User: The target is a GyrI-like small molecule binding domain-containing protein from Bacteria, and the binder is a nanobody, numbered here straight along its chain rather than by an antibody scheme.

Target sequence: MTKTDFKKTLKKFYNPKPKRYEIIEIPKMNFLMIDGKGVPGTSQAYIDSLAALYPLTYKLKFMAKAMDQDYVVPSLQALWWADDMNDFVAGNKHNWQWTLMLMQPEWITPDMVGQARVDVEAKKDAPKLLQNVRFEAYDEGMVAQYLHIGSYDDEGPVLKFMHKEFIPAEGYRMHGKHHEIYISDPRKVAAVKLKTILRHPVIVV

Starting nanobody sequence: QVQLQESGGGLVQPGGSLRLSCAASGSASILAVVGWYRQPPGKQREWVATIIGKTFTLYADSVKGRFAISRDNAKNTVYLQMNDLKPEDTAVYYCNAELFGQESWGQGTQVTVSS

Folding the sequences together gives this model.
């Protein structure tokens, strides 16, 4: 039957118009999440965390497909921070902390997650970090958002303008954690064509 | 763009075996999540098996214990070993790759199990 694609049904949040700064309210959504620390993309912790998220996510997808509620697994998302924000700004990536997360549609229930975890744990090839994956709602609220097209290294100027000019001009201040949504696979797409949604939660001054 | 090409289909007697291959284009990214689907005559496409990463596998109940999915990352290829084939396994078999919210499908390869 027809699969749900959240880039089509939730366009504001997962397929916004590119290269536009905006203030938008993000509704509460459910996620599979796993925390870690260290260099994004290359550390063993990062690699092992992805290896734990995806088996559970795909088990749930196929359980939902059996209920005639199939969907395209959404893009990978991450929250990023450092204990010392100077390390974050300076790019001292081995001190970065992160939450890797995959959005789960509203029809994925805690009972389904519990059953999927049992089923994945029972397999001989169960991921070693499976027990570190949690299922939680995340209510991000009001955010500044921008769909960046370009390399990850080119995000600096975008984030500087967002933080120092756009957010204050709109009457807000920053709150919470930096958030990225990886629309493009960096292994398949040239760096200058990568699409990444950049978000930062805000509150009224 | 990822191009997927299935091969290995054919005519086989009940109880026989076939191995299907799904090759990605040579410059493509490593396939993270690859699945096999099948469309029996006059029916809708149905899921068969999925491999995630190097070794994590999921199977539809109808093929569990008879089919085995595997991958060879050096060749950028995923295999479906089909054993103890039955007439109800007759279908066009499709390879599917999912990479961070994007899907690619192959053209399909016919498997016919005749008695």

Nothing here was measured in a lab: the structures are computed, and each effect is called from how a structure prediction model scores the interface. The first variant carries Phe100Leu, in CDR3. What happens?

Expert: In the starting design, Phe100 packs against the target's Leu76 and Asp185. Replacing it with leucine is predicted to impair binding, so the starting design remains the incumbent. The new side chain has no reliably predicted placement. Leucine is also greasy but lacks the aromatic ring, so lost ring contact may be part of the reason.

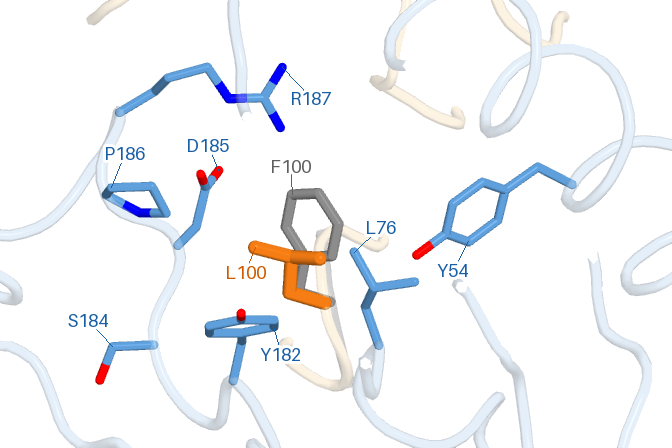
Phe100Leu in close-up, with the old side chain in gray, the new one in orange and target residues Tyr54, Leu76, Tyr182, Ser184, Asp185, Pro186 and Arg187 in blue. Throughout, dashed lines are the polar contacts of just the one model drawn; some don't hold up in repeat predictions, and the text doesn't count them.

User: Next is Lys54Glu, in CDR2. Does reversing that charge matter?

Expert: Lys54 has no lasting contact with the target to begin with. Even so, the mutation is predicted to be deleterious, and the incumbent stays. Glu54 isn't placed with confidence either, so the contacts don't explain the loss.

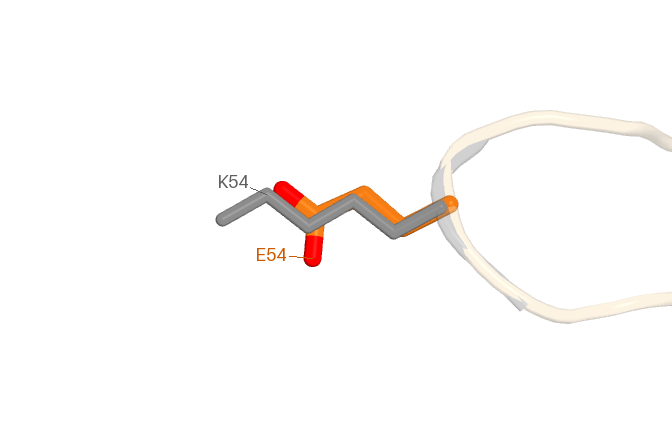
Lys54Glu in close-up, with no target residue near enough to be drawn.

User: The third variant is a double, Ala32Glu/Glu98Ala. One mutation adds an acid in CDR1 and the other removes one from CDR3. What were the old residues doing?

Expert: Ala32 makes no steady contact. Glu98 looks busier: it forms a salt bridge with the target's Lys3, and it hydrogen-bonds to and packs against Tyr58. Yet predicted affinity is much higher with the pair, which becomes the incumbent.

In the new model, Glu32 lightly touches Lys188, while Ala98 only grazes Tyr58. An acid near a lysine is a favorable pairing and may help, but the two mutations were never separated, so neither can take the credit.

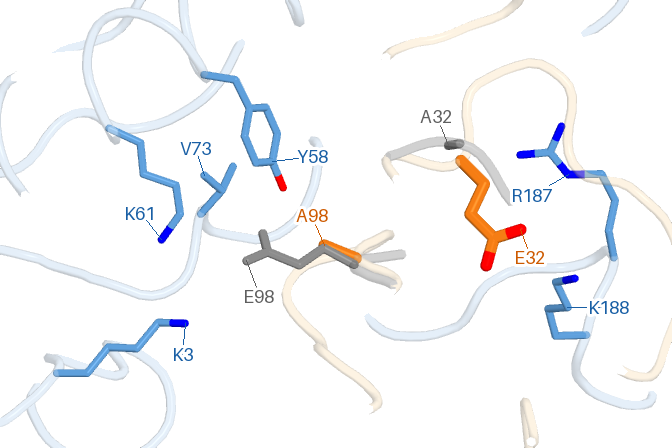
Ala32Glu/Glu98Ala in close-up, with target residues Lys3, Tyr58, Lys61, Val73, Arg187 and Lys188.

User: Starting from that incumbent, consider Ser29Val/Phe100Lys. What is at stake?

Expert: Ser29, in CDR1, makes slight contact with the target's Arg187 and Lys188. Phe100 now does more than in the starting design: its backbone hydrogen-bonds to Ser75, and its ring packs on Tyr182, Ser184, Asp185 and Pro186.

The modelled interaction gets far weaker, and the incumbent holds. Neither new side chain has a trustworthy position. Lysine's charge may be a poor substitute for a greasy ring in a partly nonpolar site, though the valine could contribute too.

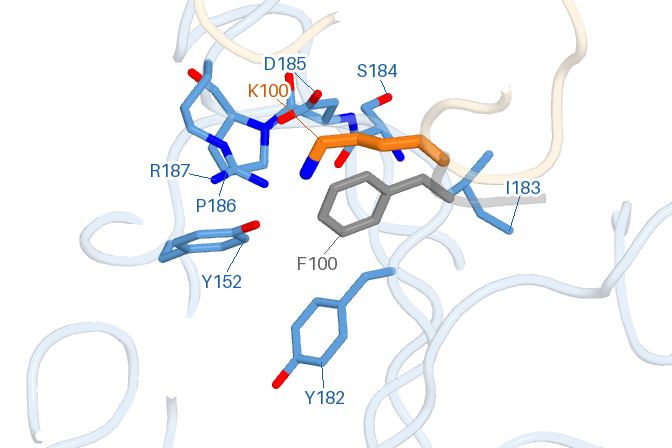
Phe100Lys from the double variant, laid onto the incumbent's pose, with target residues Tyr152, Tyr182, Ile183, Ser184, Asp185, Pro186 and Arg187.

User: Then Leu31Thr/Phe56Met, one mutation in CDR1 and one in CDR2?

Expert: Leu31 has no steady contact in this incumbent. Phe56 packs on the target's Pro55, Val120, Lys123 and Asp125. The double variant is predicted to destabilize the complex severely, so it is dropped.

Neither replacement is confidently placed. Methionine is greasy but has no ring, so lost aromatic packing at position 56 is a plausible reason; the pair leaves the share of Leu31Thr unknown.

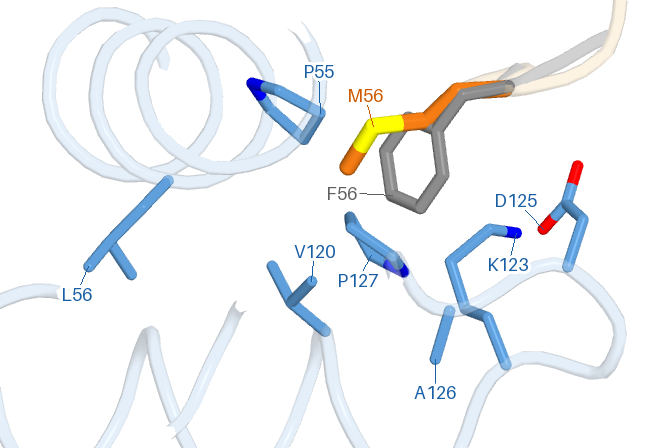
Phe56Met from the double variant, laid onto the incumbent's pose, with target residues Pro55, Leu56, Val120, Lys123, Asp125, Ala126 and Pro127.

User: What about Ser29Gln/Gly101Ser? Both new residues are polar and could find partners.

Expert: Before the change, Ser29 just touches Arg187 and Lys188, and the backbone of Gly101, in CDR3, hydrogen-bonds to the target's Lys7.

Predicted affinity falls sharply, and the incumbent is unchanged. On paper the contacts improve: Gln29 packs on Arg187, while Ser101 keeps the backbone bond to Lys7, adds hydrogen bonding to Lys7 and Ser75, and packs on Pro74. The contact list therefore doesn't account for the result, a reminder that more contacts need not mean a better predicted interface.

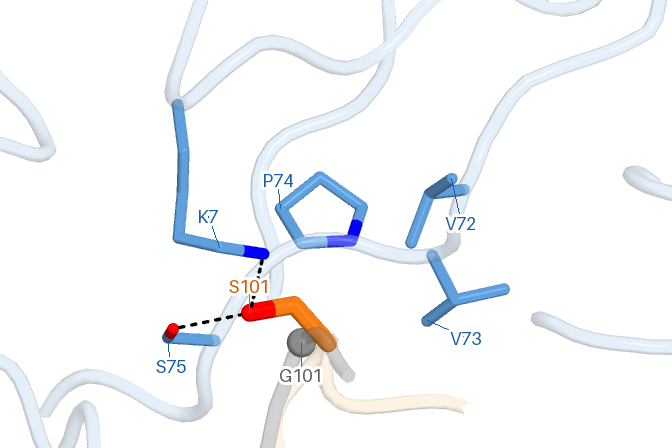
Gly101Ser from the double variant, with target residues Lys7, Val72, Val73, Pro74 and Ser75.

User: Now a single trim in CDR1, Val33Ala. What does the valine touch?

Expert: Val33 packs on the target's Tyr58. Cutting it back to alanine is predicted to improve binding, and this variant becomes the incumbent. Ala33 still packs on Tyr58, so the smaller side chain may simply sit more comfortably against that ring.

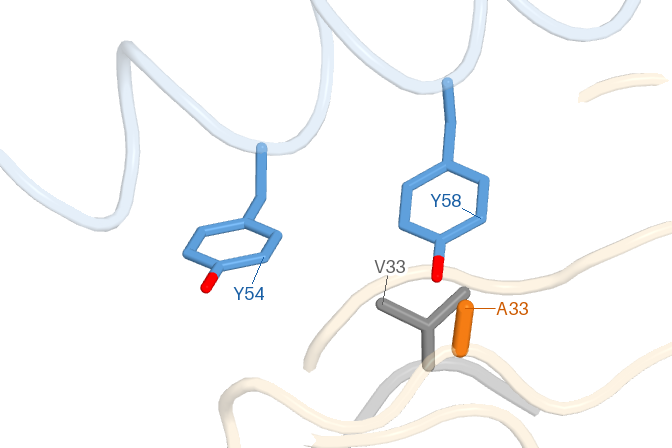
Val33Ala in close-up, with target residues Tyr54 and Tyr58.

User: Glu103Asp keeps the negative charge in CDR3. Is that enough?

Expert: Glu103 forms salt bridges with two target lysines, Lys3 and Lys61, and packs on Val72. Shortening it to aspartate is predicted to be strongly deleterious, so the incumbent stands. Asp103 has no dependable placement. Since the charge is the same, the likely problem is reach: aspartate is one carbon shorter.

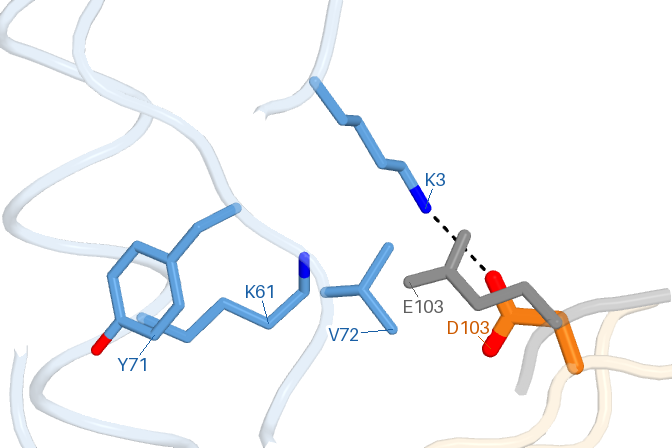
Glu103Asp in close-up, with target residues Lys3, Lys61, Tyr71 and Val72.

User: Leu58Trp goes the other way, to a much larger side chain in CDR2. What does Leu58 hold?

Expert: It packs on the target's Tyr58, Lys59 and Phe62. With tryptophan there, the modelled interaction becomes far weaker, and the variant is set aside. Trp58 isn't confidently positioned; its bulk may be too much for a space that suits leucine.

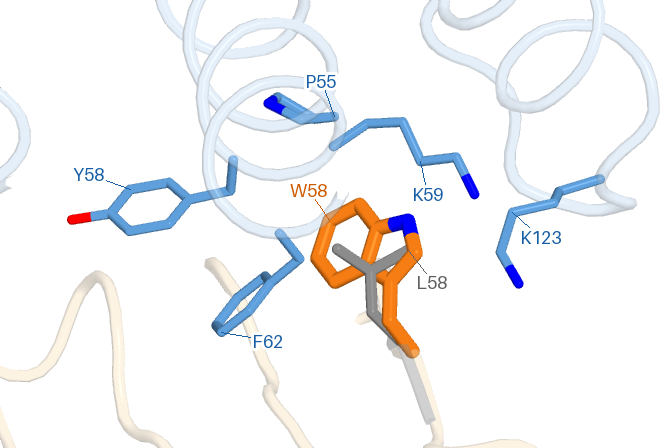
Leu58Trp laid onto the incumbent's pose, with target residues Pro55, Tyr58, Lys59, Phe62 and Lys123.

User: And Thr57Ser, right beside it?

Expert: Thr57 reaches the target's Lys123 through a backbone hydrogen bond. The mutation is predicted to be neutral, so the incumbent is kept. Ser57 makes the same backbone bond, which fits a position where the side chain itself contributes little.

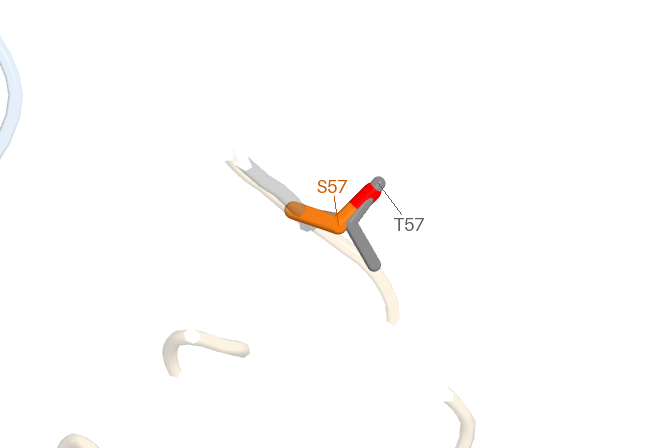
Thr57Ser in close-up, with no target residue near enough to be drawn.

User: The next double is Leu31Phe/Glu103Arg. What do those residues contact now?

Expert: Leu31 now packs on the target's Leu50. Glu103 still bridges Lys3 and Lys61 and packs on Val72. Together the mutations are predicted to impair binding badly, and the incumbent survives. Neither new residue has a firm pose. Arginine would bring positive charge toward two lysines, a likely source of repulsion, although Leu31Phe can't be cleared.

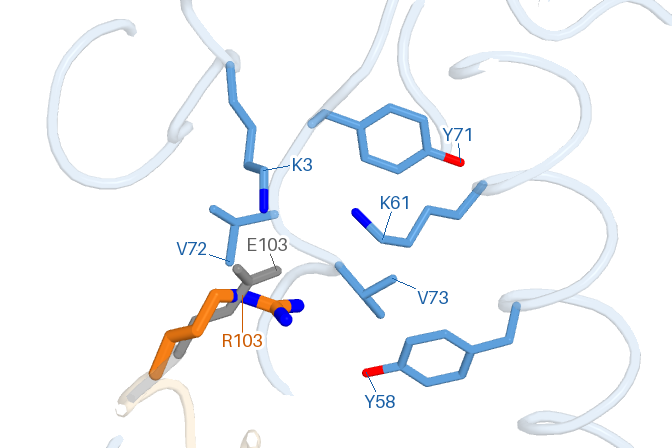
Glu103Arg from the double variant, laid onto the incumbent's pose, with target residues Lys3, Tyr58, Lys61, Tyr71, Val72 and Val73.

User: Back to position 100, with Phe100Val. Does a small greasy residue do the job?

Expert: Phe100 still has its backbone hydrogen bond to Ser75 and its packing on Tyr182, Ser184, Asp185 and Pro186. Predicted affinity is much lower with valine, so phenylalanine stays in the incumbent. Val100 isn't placed with confidence, and it may be too short to fill the space.

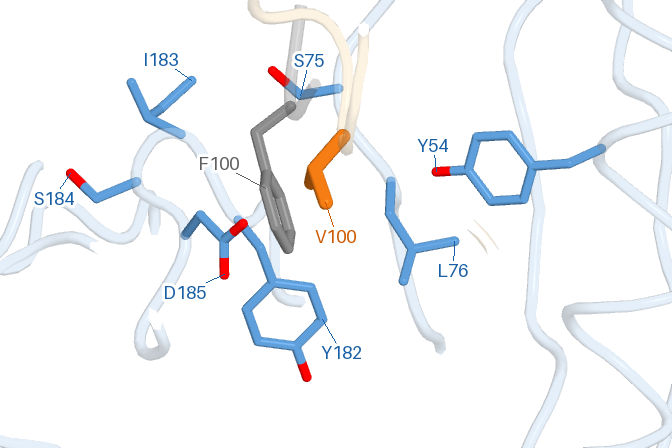
Phe100Val in close-up, with target residues Tyr54, Ser75, Leu76, Tyr182, Ile183, Ser184 and Asp185.

User: Ile30Ala, in CDR1?

Expert: Ile30 has only a glancing contact with the target's Arg187. Removing most of its side chain makes no real difference to the prediction, and the incumbent remains. Ala30 has no steady contact, so little was there to lose.

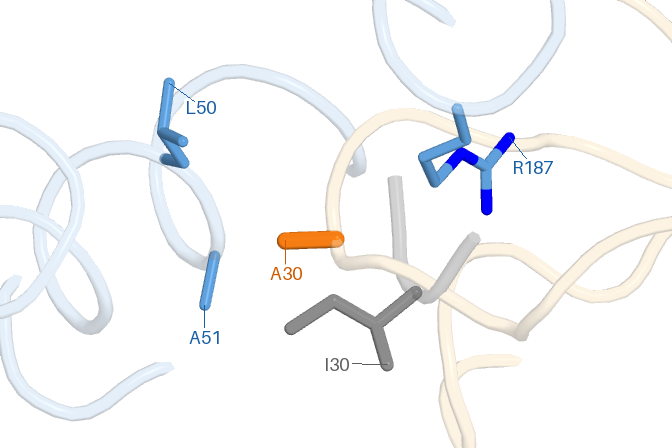
Ile30Ala in close-up, with target residues Leu50, Ala51 and Arg187.

User: Then Ile30Leu/Ile52Met, which swaps greasy for greasy twice?

Expert: Ile30 is the same light touch on Arg187, whereas Ile52, in CDR2, packs on the target's Tyr54, Pro55 and Tyr58. The pair is predicted to destabilize the complex by a wide margin, and the incumbent stays. Both new side chains lack a confident position. Methionine's more flexible chain may pack less well against those residues, but the double doesn't isolate it.

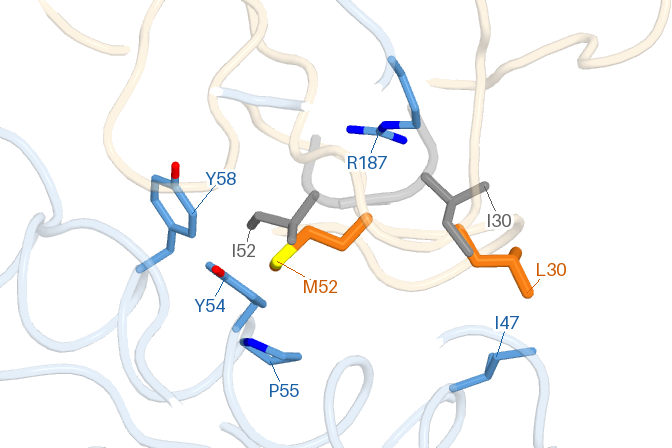
Ile30Leu/Ile52Met in close-up, with target residues Ile47, Tyr54, Pro55, Tyr58 and Arg187.

User: Ser29Val/Phe56Asp puts an acid near Lys123. Could a salt bridge replace the ring?

Expert: In the incumbent, Ser29 hydrogen-bonds to Arg187, and Phe56 packs on Pro55, Val120, Lys123 and Asp125. The variant is predicted to be far worse and is not carried forward.

The salt bridges do form, from Asp56 to both Lys59 and Lys123, but Val29 has no steady contact and the whole pose shifts. Val2 loses Lys188, Leu31 loses Leu50, and Ile52 trades Tyr54 for Lys59. The new charge pairs may not repay the lost greasy packing.

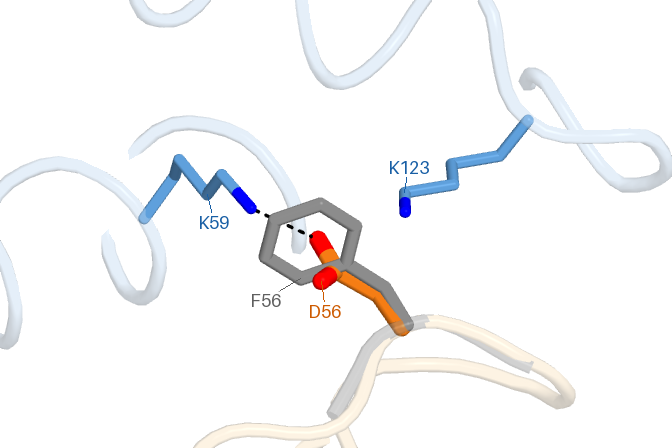
Phe56Asp from the double variant, with the old binder laid onto the new pose, and target residues Lys59 and Lys123.

User: Last, Phe100Leu again, this time in the current incumbent.

Expert: Phe100 has the same contacts as before: the backbone bond to Ser75 and packing on Tyr182, Ser184, Asp185 and Pro186. This time the mutation is predicted to be beneficial, and the variant becomes the incumbent.

Leu100 keeps the backbone bond and packs on Ser75, Leu76, Tyr182, Ile183, Ser184 and Asp185. Elsewhere, the backbones of Ser25 and Ser27 gain hydrogen bonds to Lys188, and Ile30 packs on Ile47. The same mutation lost in the starting design, so its effect seems to depend on the surrounding sequence.

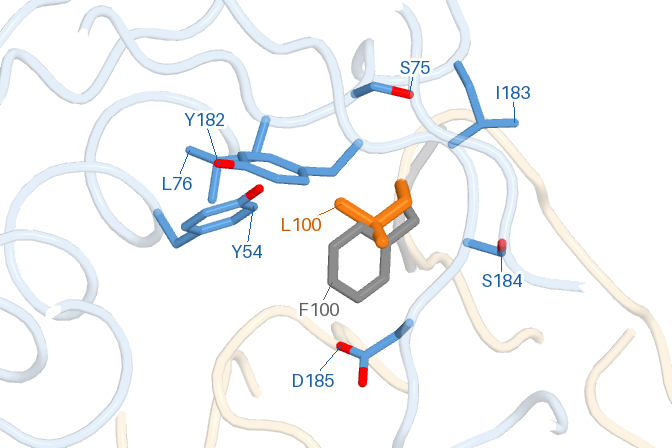
Phe100Leu in the later background, with target residues Tyr54, Ser75, Leu76, Tyr182, Ile183, Ser184 and Asp185.

User: Which design finishes best, and what does this target want from a binder?

Expert: The last variant is the overall best, predicted to be far better than the start. It carries Ala32Glu, Val33Ala, Glu98Ala and Phe100Leu.

Final nanobody sequence: QVQLQESGGGLVQPGGSLRLSCAASGSASILEAVGWYRQPPGKQREWVATIIGKTFTLYADSVKGRFAISRDNAKNTVYLQMNDLKPEDTAVYYCNAALLGQESWGQGTQVTVSS

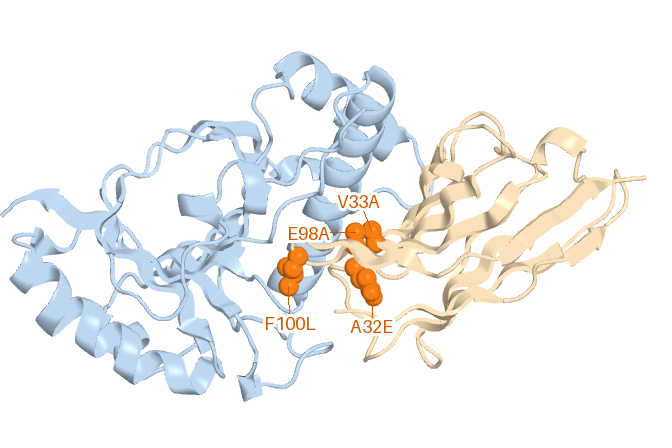
The whole final complex, with the target in pale blue, the binder in pale orange and the side chains that differ from the start as orange spheres.

The predictions favor a greasy core ringed by well-placed charge. Position 100 wants a greasy side chain of the right size: leucine in the final background, phenylalanine before it, but not valine; lysine also failed, though alongside Ser29Val. Leu58 should stay, since tryptophan is heavily penalized, and alanine suits position 33 against Tyr58. Phe56 and Ile52 look worth keeping for their packing, but their replacements were tested only in pairs.

Glu103 needs both its negative charge and its length to meet Lys3 and Lys61. Glu32 forms a salt bridge with Lys188 in the final model, though its benefit can't be separated from that of Glu98Ala. Thr57 tolerates serine because the backbone makes the contact. Avoid glutamate at position 54, and be wary of changing Gly101, whose only test came with Ser29Gln.